A binder to this site on 6,7-dimethyl-8-ribityllumazine synthase from Actinomycetota had to cover a nonpolar surface without stranding the charges around it. Valines on a strand and leucines on the flanking helices offered hydrophobic packing, while nearby acidic and basic side chains needed polar partners or access to water.

Target sequence: MSGHTGAIPELPDVDASSVSLGIVVSTWHATICDALLEGALRAAGQLGVTEPVVVRVHGAIEIPVVAQALARKCDAVVALGVVIRGETPHFDYVCDAVTQGLTRVSLDLGTPVANGVLTTNTEQQALARAGLPNSSEDKGAQAAAAALSTALVLRDLAS

Starting antibody Fv: VH: EVQLVESGAEVKKPGSSVKVSCKASGDKFSRYTYSWVRQAPGQGLEWMGGILPIIELTNYAQKFQGRVTITADESTSTAYMELSSLRSEDTAVYYCAREKFYVSKKSGSGFFLDVWGQGTTVTVSS VL: QSALTQPASVSGSLGQSVTISCTGSSSLDLEYNPVSWYQQHPGKAPNLMIYDSVRASGVSNRFSGSKSGNTASLTISGLQAEDEADYYCSSLDSNLRIVFGGGTKLTVL

Modelled complex:
Amino acid sequence: MSGHTGAIPELPDVDASSVSLGIVVSTWHATICDALLEGALRAAGQLGVTEPVVVRVHGAIEIPVVAQALARKCDAVVALGVVIRGETPHFDYVCDAVTQGLTRVSLDLGTPVANGVLTTNTEQQALARAGLPNSSEDKGAQAAAAALSTALVLRDLAS
Amino acid sequence: EVQLVESGAEVKKPGSSVKVSCKASGDKFSRYTYSWVRQAPGQGLEWMGGILPIIELTNYAQKFQGRVTITADESTSTAYMELSSLRSEDTAVYYCAREKFYVSKKSGSGFFLDVWGQGTTVTVSS
Amino acid sequence: QSALTQPASVSGSLGQSVTISCTGSSSLDLEYNPVSWYQQHPGKAPNLMIYDSVRASGVSNRFSGSKSGNTASLTISGLQAEDEADYYCSSLDSNLRIVFGGGTKLTVL
């Protein structure tokens, strides 16, 4: 058995080409954030979404308000970013603002908002999950697939 | 395939305002960012700002903050740039351009301007 | 005073190669920001040639883009008379704003 790490759920073979996708991605730790974004774009493309709306923000604390604006206009939203302990003076506050904000946006609007914001103690932990060649996980790709799959589930429930 | 058609030339007096339009042909207008770039006679290109119509998200160059307002009308697929308090040094050709997103693992992410309007000449004179 | 520095002019003879440089600053490090290149003929709108190292649709393979550290380069091989134009590099600054270089006038001798 080669290469498979952990119990990552196999995503259904679905066509999400009719789903409009918005992505908000922060800038801090550009290498990691761009890797998350590349993973999300790749997964979306594999599921049939080739031109998602991409909005870049300076830091993770700006993500929820932009996710809200996207969630009003898109069928699914992906939030991407990195928060590393000790690199922001308000680590716990930022993590809380992101988590509570994204959950609130999703439930208030009935729109899937996948949380692909890495919150880690070290940069190496974030690198390991960003879908880089030596990473054990591809969080950007996972978040995009989850957002799109959930949008399709919601459509089935509404039909 | 996508074309950007700008409004006609304008002659303005100092202290007035100008509003230039940029009509996009094709679909998905609201999902692309549209930038405004100006070029004074004999000078280089100067980015002024842009708008993402779907959420009306604007970003302005610091030099123009407070004088420029960029808007969009999704129903007509038209972006607008309004520059107020005009001066003679605002005499320029004003271009609209469509931004497209790019990401590279090695180089990072950015936007490039893949489709340009023909330009609108604005002359500010007494 | 652009964050991106280009030479004011370069020249080359028909059939030769020329390279136009674009150097970042302390506020805009090109190692971490993609560079795009635009060609502008007199009286015309700019035209996208290169984004990062990728040629835009319809652009001749005589045009290539590269980057080393904080310097990006546009190389034009097999110079032709129609290559005589102004060339601009562009990237994003730390405030997510688009920045253009000052432009380079290419003269074909």

All structures were computed, and the effect of each substitution was inferred from a model's scoring of the interface rather than measured. H: and L: mark the antibody's heavy and light chains, each numbered sequentially, and unprefixed residue numbers belong to the target. Each mutant was compared with the parent sequence, meaning the best design up to that point.

The first mutant combined H:p.Arg31Phe + H:p.Ile55Tyr + H:p.Val103Lys + L:p.Asn95Leu. Originally, H:Arg31 hydrogen-bonded to the Leu21 backbone and lay against Val53, H:Ile55 rested on Ala69 and Leu70, H:Val103 met Asp34, Leu37 and Glu38, and L:Asn95 grazed His58. The combination was far inferior by the score. No reliable binding geometry emerged, so the loss could not be traced to any one substitution.

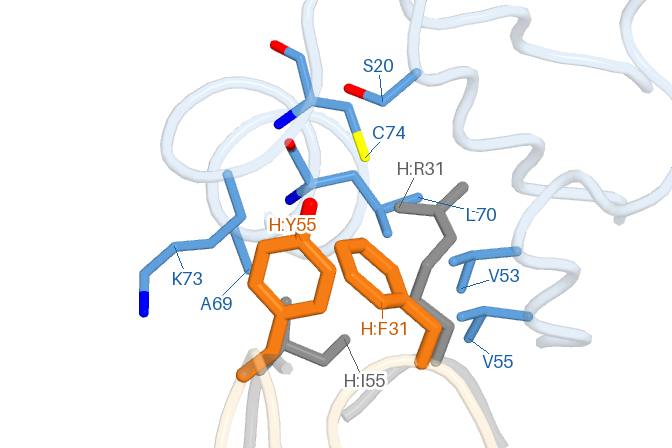
H:p.Ile55Tyr and H:p.Arg31Phe are overlaid on the parent pose, with old side chains gray, new ones orange, and target residues, including Val53, Ala69 and Leu70, blue. In every panel, a dashed line is a polar contact in that particular model; only those that persist from model to model count as bonds in the text.

H:p.Arg31Trp alone replaced the CDR-H1 arginine that reached Leu21 and Val53. It was expected to reduce affinity greatly. The tryptophan packed against Ser20, Pro52, Val53 and Cys74 and hydrogen-bonded to the Glu51 backbone. These contacts did not explain the decline, although a large, rigid ring may have fitted this position poorly.

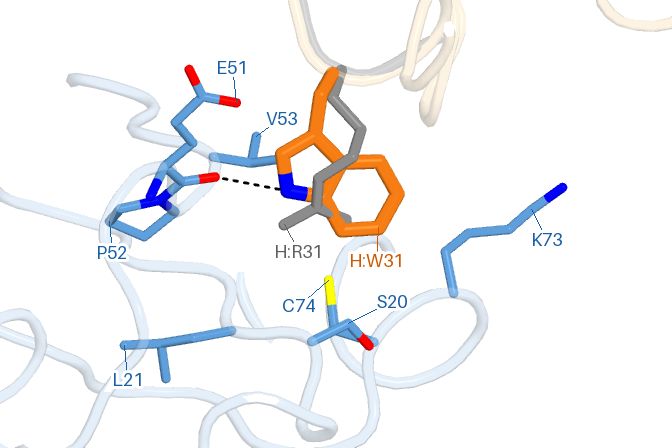
H:p.Arg31Trp is shown among Ser20, Leu21, Glu51, Pro52, Val53 and Cys74.

In H:p.Arg31Tyr + H:p.Ile55Tyr + H:p.Gly108Lys + L:p.Ser94Asn, the same arginine and the isoleucine on Ala69 and Leu70 changed together with two peripheral residues, H:Gly108 near Asp34 and L:Ser94 near His58. By the score, this mutant was markedly inferior. It could not be placed on the target with confidence. Like the first mutant, it had rings at H:31 and H:55, which suggested crowding without isolating a cause.

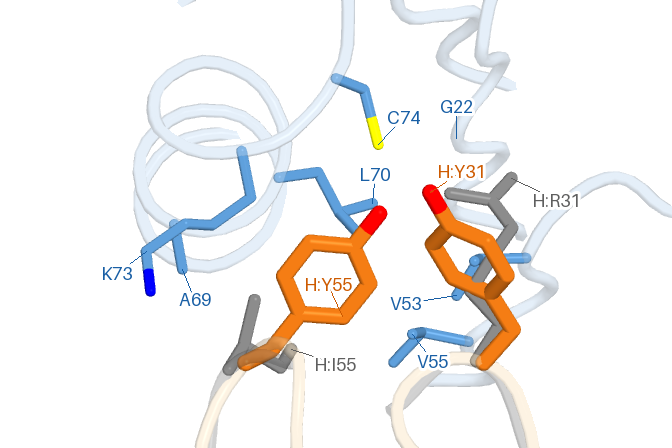
H:p.Ile55Tyr and H:p.Arg31Tyr are superimposed on the parent pose near Val53, Ala69, Leu70 and Lys73.

H:p.Phe101Leu altered a CDR-H3 residue whose ring lay across Leu37, Leu41 and Val54. The substitution was expected to enhance affinity and entered the parent sequence. Leucine retained only the Val54 contact; elsewhere, H:Tyr32 gained packing against Glu51 and H:Val103 drew away from Asp34. A smaller hydrophobic side chain may have let the neighbouring loops settle more comfortably, despite covering less of the target itself.

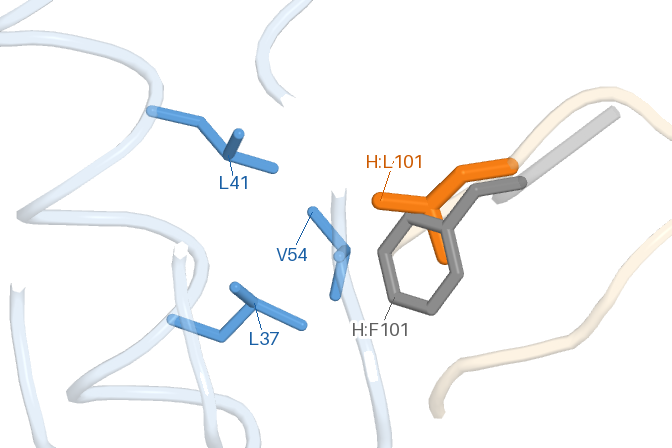
H:p.Phe101Leu appears beside Leu37, Leu41 and Val54.

With H:p.Phe111Ser, a CDR-H3 ring that only brushed Val54 and Arg56 gave way to a small polar side chain. Predicted affinity was essentially unchanged, and the parent sequence was kept. The serine hydrogen-bonded to Arg56, and H:Val103 regained Asp34. The new bond may have done little more than replace one with water.

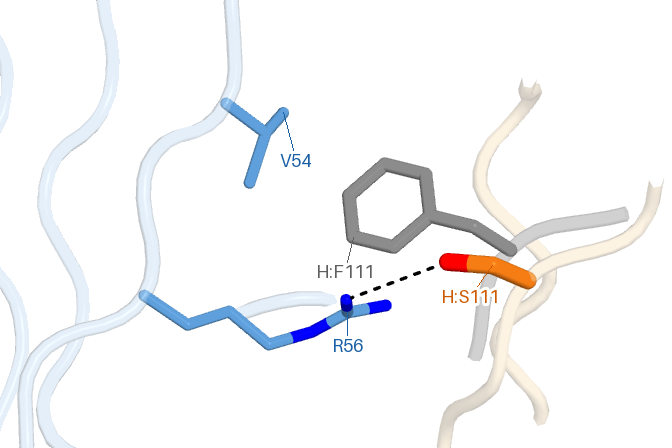
H:p.Phe111Ser is drawn with Val54 and Arg56.

The next mutant carried H:p.Ile55Trp + H:p.Ser109Ala + H:p.Phe111Tyr + L:p.Ser94Thr. In the parent sequence, H:Ile55 covered Ala69 and Leu70, H:Ser109 made backbone and side-chain hydrogen bonds with Asp34 and Arg56, and the other two residues touched the target only lightly. A large reduction in affinity was expected. The tryptophan additionally reached Val53 and Lys73, but H:Leu52 and H:Ile54 lost Val53, and H:Tyr32 lost its bond to Glu51. H:Ala109 kept only a backbone bond to Asp34. Displacement by the bulky ring and removal of the hydroxyl were both plausible causes, which new contacts from H:Lys105 to Ala35 and Ala130 apparently did not offset.

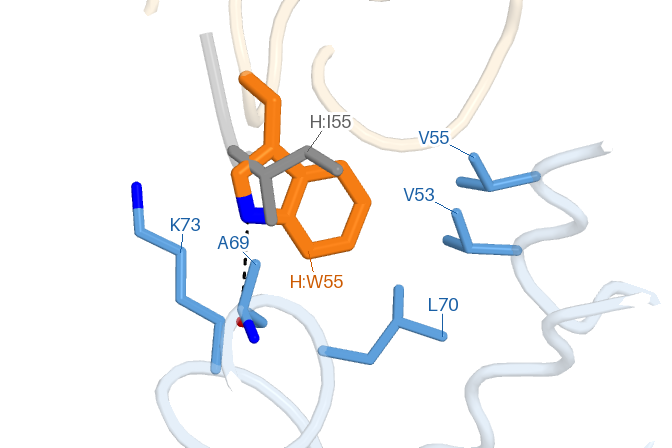
H:p.Ile55Trp is shown with Val53, Val55, Ala69, Leu70 and Lys73.

H:p.Leu52Glu put a carboxylate where a CDR-H2 leucine had rested on Val53. This single substitution left the design far inferior by the score, and no dependable pose was obtained. Burying a charge against valine strips away its water without supplying a partner, which probably accounted for the result.

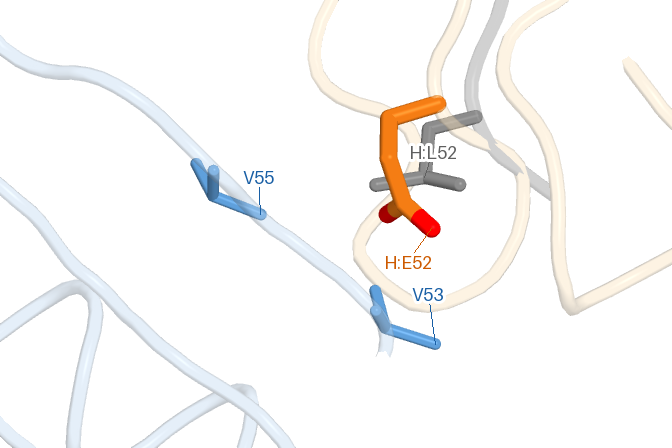
H:p.Leu52Glu is pictured next to Val53 and Val55.

Nearby, H:p.Ile54Phe enlarged a residue that packed against Val53 and Lys73 and formed a backbone hydrogen bond with the latter. Affinity was expected to fall. The phenylalanine preserved those contacts and added Leu70 and Cys74, while H:Glu74 formed a salt bridge with Lys73. However, H:Arg31 switched from the Leu21 backbone to that of Glu51, and H:Tyr32 lost its packing on Glu51. Making room for the ring may thus have disturbed CDR-H1.

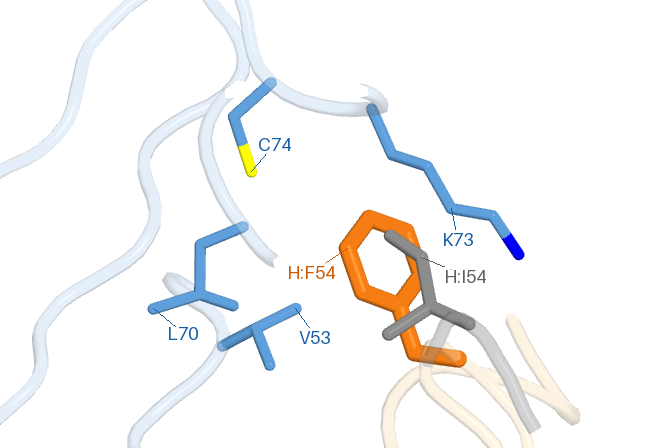
H:p.Ile54Phe is seen among Val53, Leu70, Lys73 and Cys74.

H:p.Tyr32Asn + H:p.Leu52Ile + H:p.Leu57Met + H:p.Gly108Asn replaced the tyrosine that bonded to and packed against Glu51, the leucine on Val53, and residues that skimmed Val55 and Asp34, respectively. The score placed this mutant far below the parent sequence. H:Asn32 had no stable contact, H:Ile52 and H:Met57 both lay on Val55, and H:Asn108 met Ala30. The interactions forfeited at Glu51 and Val53 may have mattered more than those gained, although the individual effects were not separated.

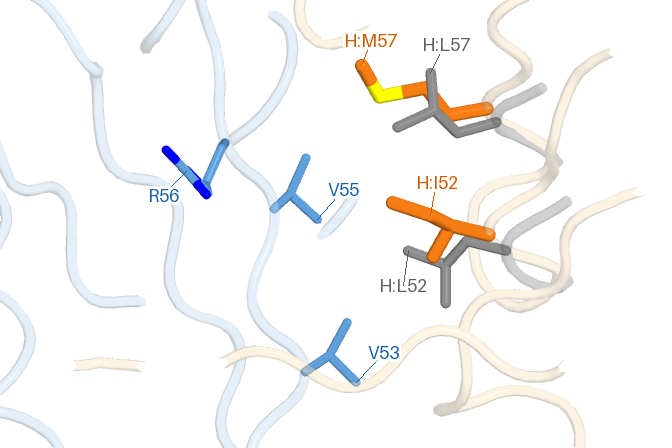
H:p.Leu52Ile and H:p.Leu57Met are shown with Val53, Val55 and Arg56.

In CDR-L3, L:p.Leu92Trp changed a leucine that scarcely reached Arg56. The mutant scored about level with the parent sequence and was not retained. Its indole packed against Arg56, often a favourable pairing, but the added contact brought no evident benefit here.

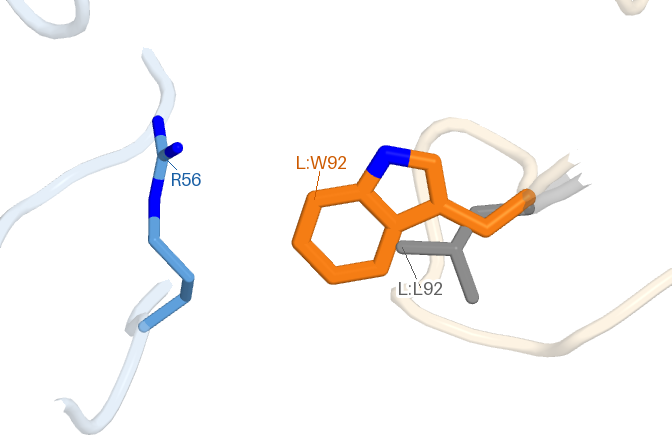
L:p.Leu92Trp appears alongside Arg56.

L:p.Leu96Thr shortened a side chain that, in the parent sequence, lay against Thr27 and Arg56. No appreciable change in affinity was expected, and the leucine stayed. Threonine made only glancing contact with both residues, suggesting that the leucine's packing had contributed little.

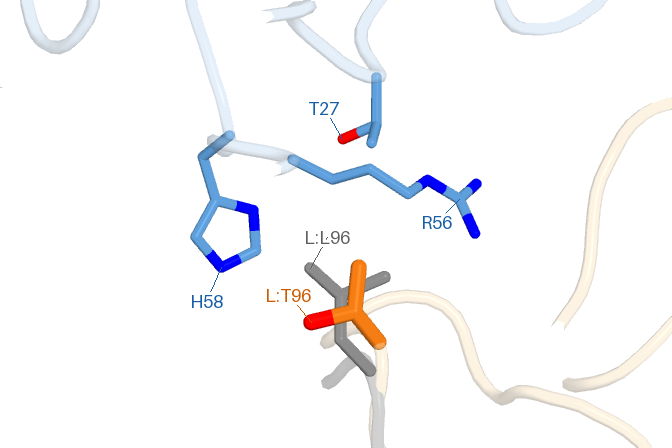
L:p.Leu96Thr is drawn near Thr27, Arg56 and His58.

H:p.Ser109His exchanged the CDR-H3 serine that hydrogen-bonded to Asp34 and Arg56. The result was inferior by the score. Histidine still bonded to both residues and also packed against them, but the backbone hydrogen bonds disappeared, as did the bond from H:Arg31 to Leu21. The larger side chain probably kept the loop from approaching as closely.

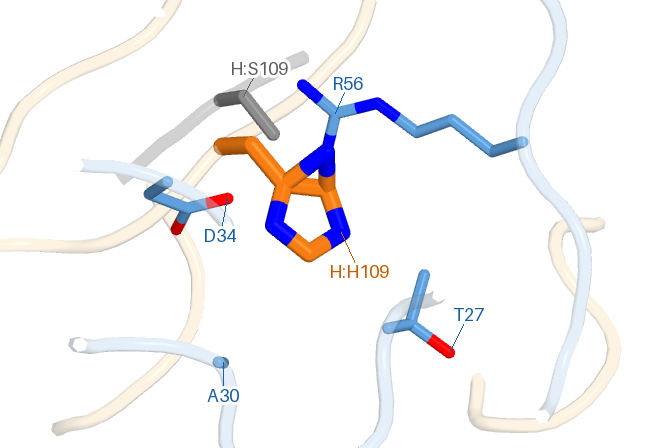
H:p.Ser109His is displayed with Thr27, Ala30, Asp34 and Arg56.

L:p.Leu96Phe placed an aromatic ring at the position contacting Thr27 and Arg56. This mutant was superior by the score and became the parent sequence. Phenylalanine kept both contacts and extended to Val57 and His58. Given that threonine had made little difference, the advantage seemed to require a side chain broad enough to span this patch.

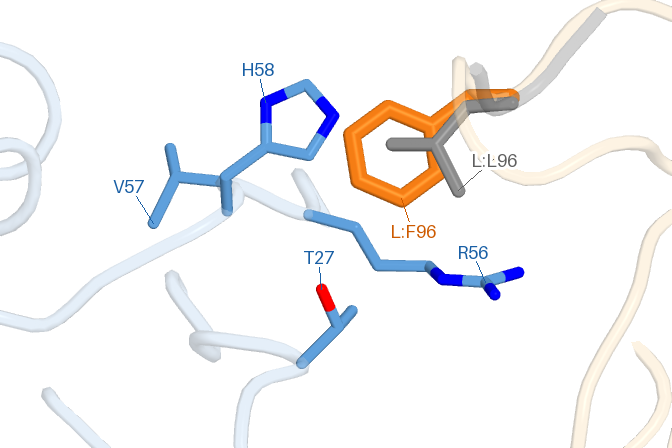
L:p.Leu96Phe is shown beside Thr27, Arg56, Val57 and His58.

Another mutant joined H:p.Arg31Asn + H:p.Lys105Leu + H:p.Gly110Phe + L:p.Leu92Glu. Beforehand, H:Arg31 contacted Leu21 and Val53, while H:Gly110 and L:Leu92 lay at the fringe of Arg56. H:Lys105 formed a salt bridge with Glu38 and bonded to the Gly131 backbone, but sat near the like charge of Arg42. The set was expected to enhance affinity, and all four substitutions were carried forward. H:Asn31 bonded to the Glu51 backbone while keeping Val53, H:Leu105 packed against Ala35 and Glu38, and L:Glu92 formed a salt bridge with Arg56, which H:Phe110 hardly touched. Arg56 also gained packing from H:Phe111 and lost its backbone bond with H:Ser109. Relief of repulsion near Arg42 and charge pairing at Arg56 were reasonable explanations, but no substitution could be credited alone.

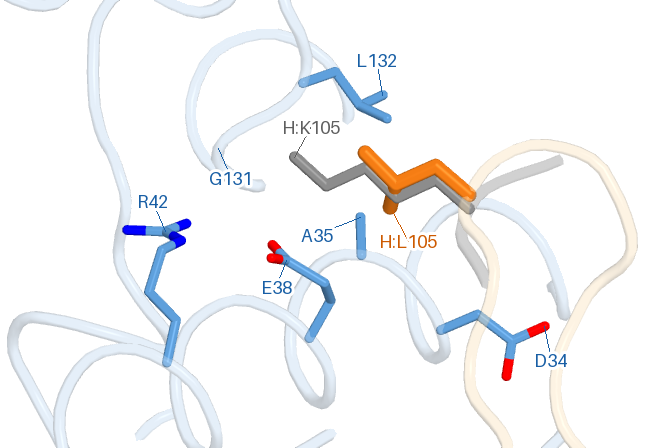
H:p.Lys105Leu is pictured with Asp34, Ala35, Glu38, Arg42 and Gly131.

H:p.Phe111Ala removed the ring that now rested against Arg56. The mutant was neither superior nor inferior by the score and was set aside. Alanine barely reached the arginine, but H:Leu101 gained contact with Arg56, H:Val103 with Leu41, and H:Glu74 with Lys73. These adjustments may have compensated for the lost packing.

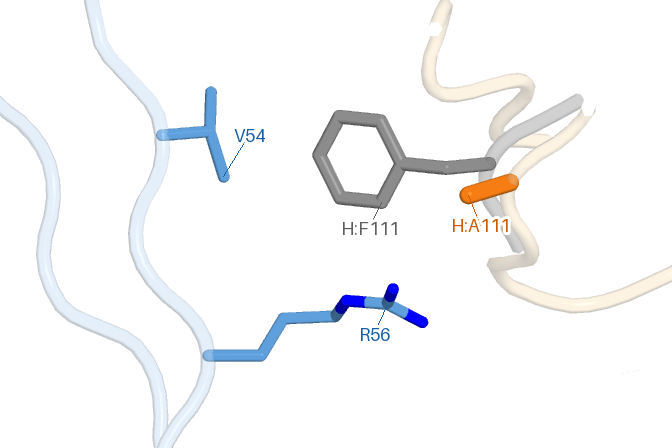
H:p.Phe111Ala appears with Val54 and Arg56.

H:p.Phe111Asp replaced the same ring on Arg56 with an acidic side chain. Expected affinity remained about the same, leaving the parent sequence in place. The aspartate formed a salt bridge with Arg56, which also gained packing from H:Leu101 and a backbone bond with H:Ser109, and H:Glu74 paired with Lys73. The similar results for phenylalanine, serine, alanine and aspartate suggested that little depended on this side chain.

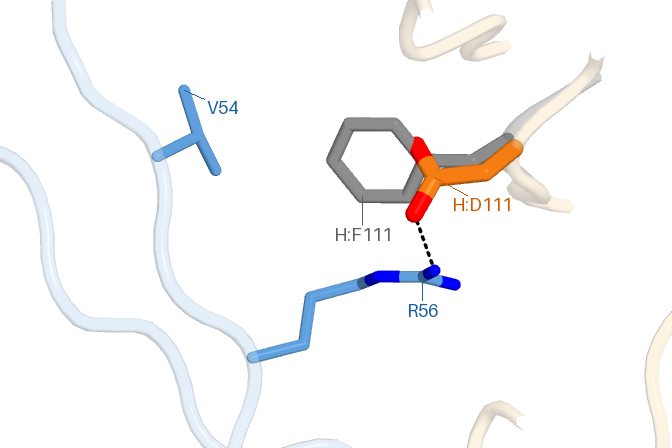
H:p.Phe111Asp is shown next to Val54 and Arg56.

The best design overall carried H:p.Arg31Asn + H:p.Phe101Leu + H:p.Lys105Leu + H:p.Gly110Phe + L:p.Leu92Glu + L:p.Leu96Phe. It was far superior to the starting Fv by the score, and its interface was predicted with confidence.

Final sequence: VH: EVQLVESGAEVKKPGSSVKVSCKASGDKFSNYTYSWVRQAPGQGLEWMGGILPIIELTNYAQKFQGRVTITADESTSTAYMELSSLRSEDTAVYYCAREKLYVSLKSGSFFFLDVWGQGTTVTVSS VL: QSALTQPASVSGSLGQSVTISCTGSSSLDLEYNPVSWYQQHPGKAPNLMIYDSVRASGVSNRFSGSKSGNTASLTISGLQAEDEADYYCSSEDSNFRIVFGGGTKLTVL

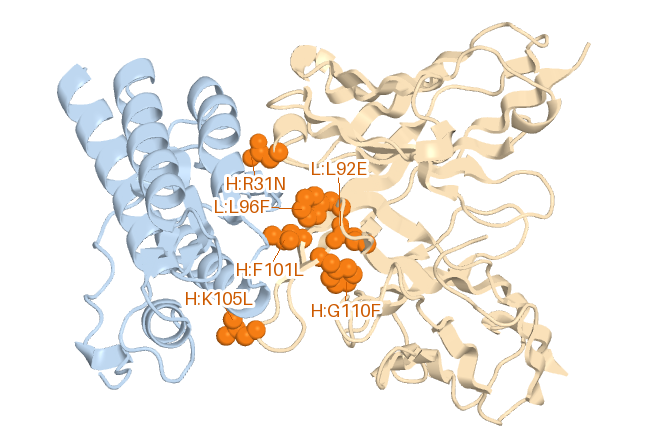
The whole final complex is shown with the target pale blue, the binder pale orange, and side chains that differ from the start as orange spheres.

Taken together, the predictions favoured a core of medium-sized aliphatic side chains: H:Leu52 and H:Ile54 on Val53, H:Ile55 on Ala69 and Leu70, H:Leu101 on Val54, and H:Val103 on Leu37 and Glu38. An aromatic ring was preferred at L:96, where it spanned Thr27 and Arg56 through His58. At the polar rim, the favoured design kept H:Tyr32 on Glu51 and a small hydrogen-bonding residue, H:Ser109, at Asp34. Asparagine at H:31, leucine at H:105 and glutamate at L:92 were supported only as a group, together with H:Phe110, and the evidence for H:32, H:55 and H:103 likewise came from combined substitutions.

The predictions disfavoured a negative charge at H:52 and bulky rings at H:31, H:54, H:109 and possibly H:55, whereas H:111 tolerated varied chemistry. Additional contacts alone did not reliably raise expected affinity, and they appeared most useful when the existing packing and hydrogen bonds stayed largely intact.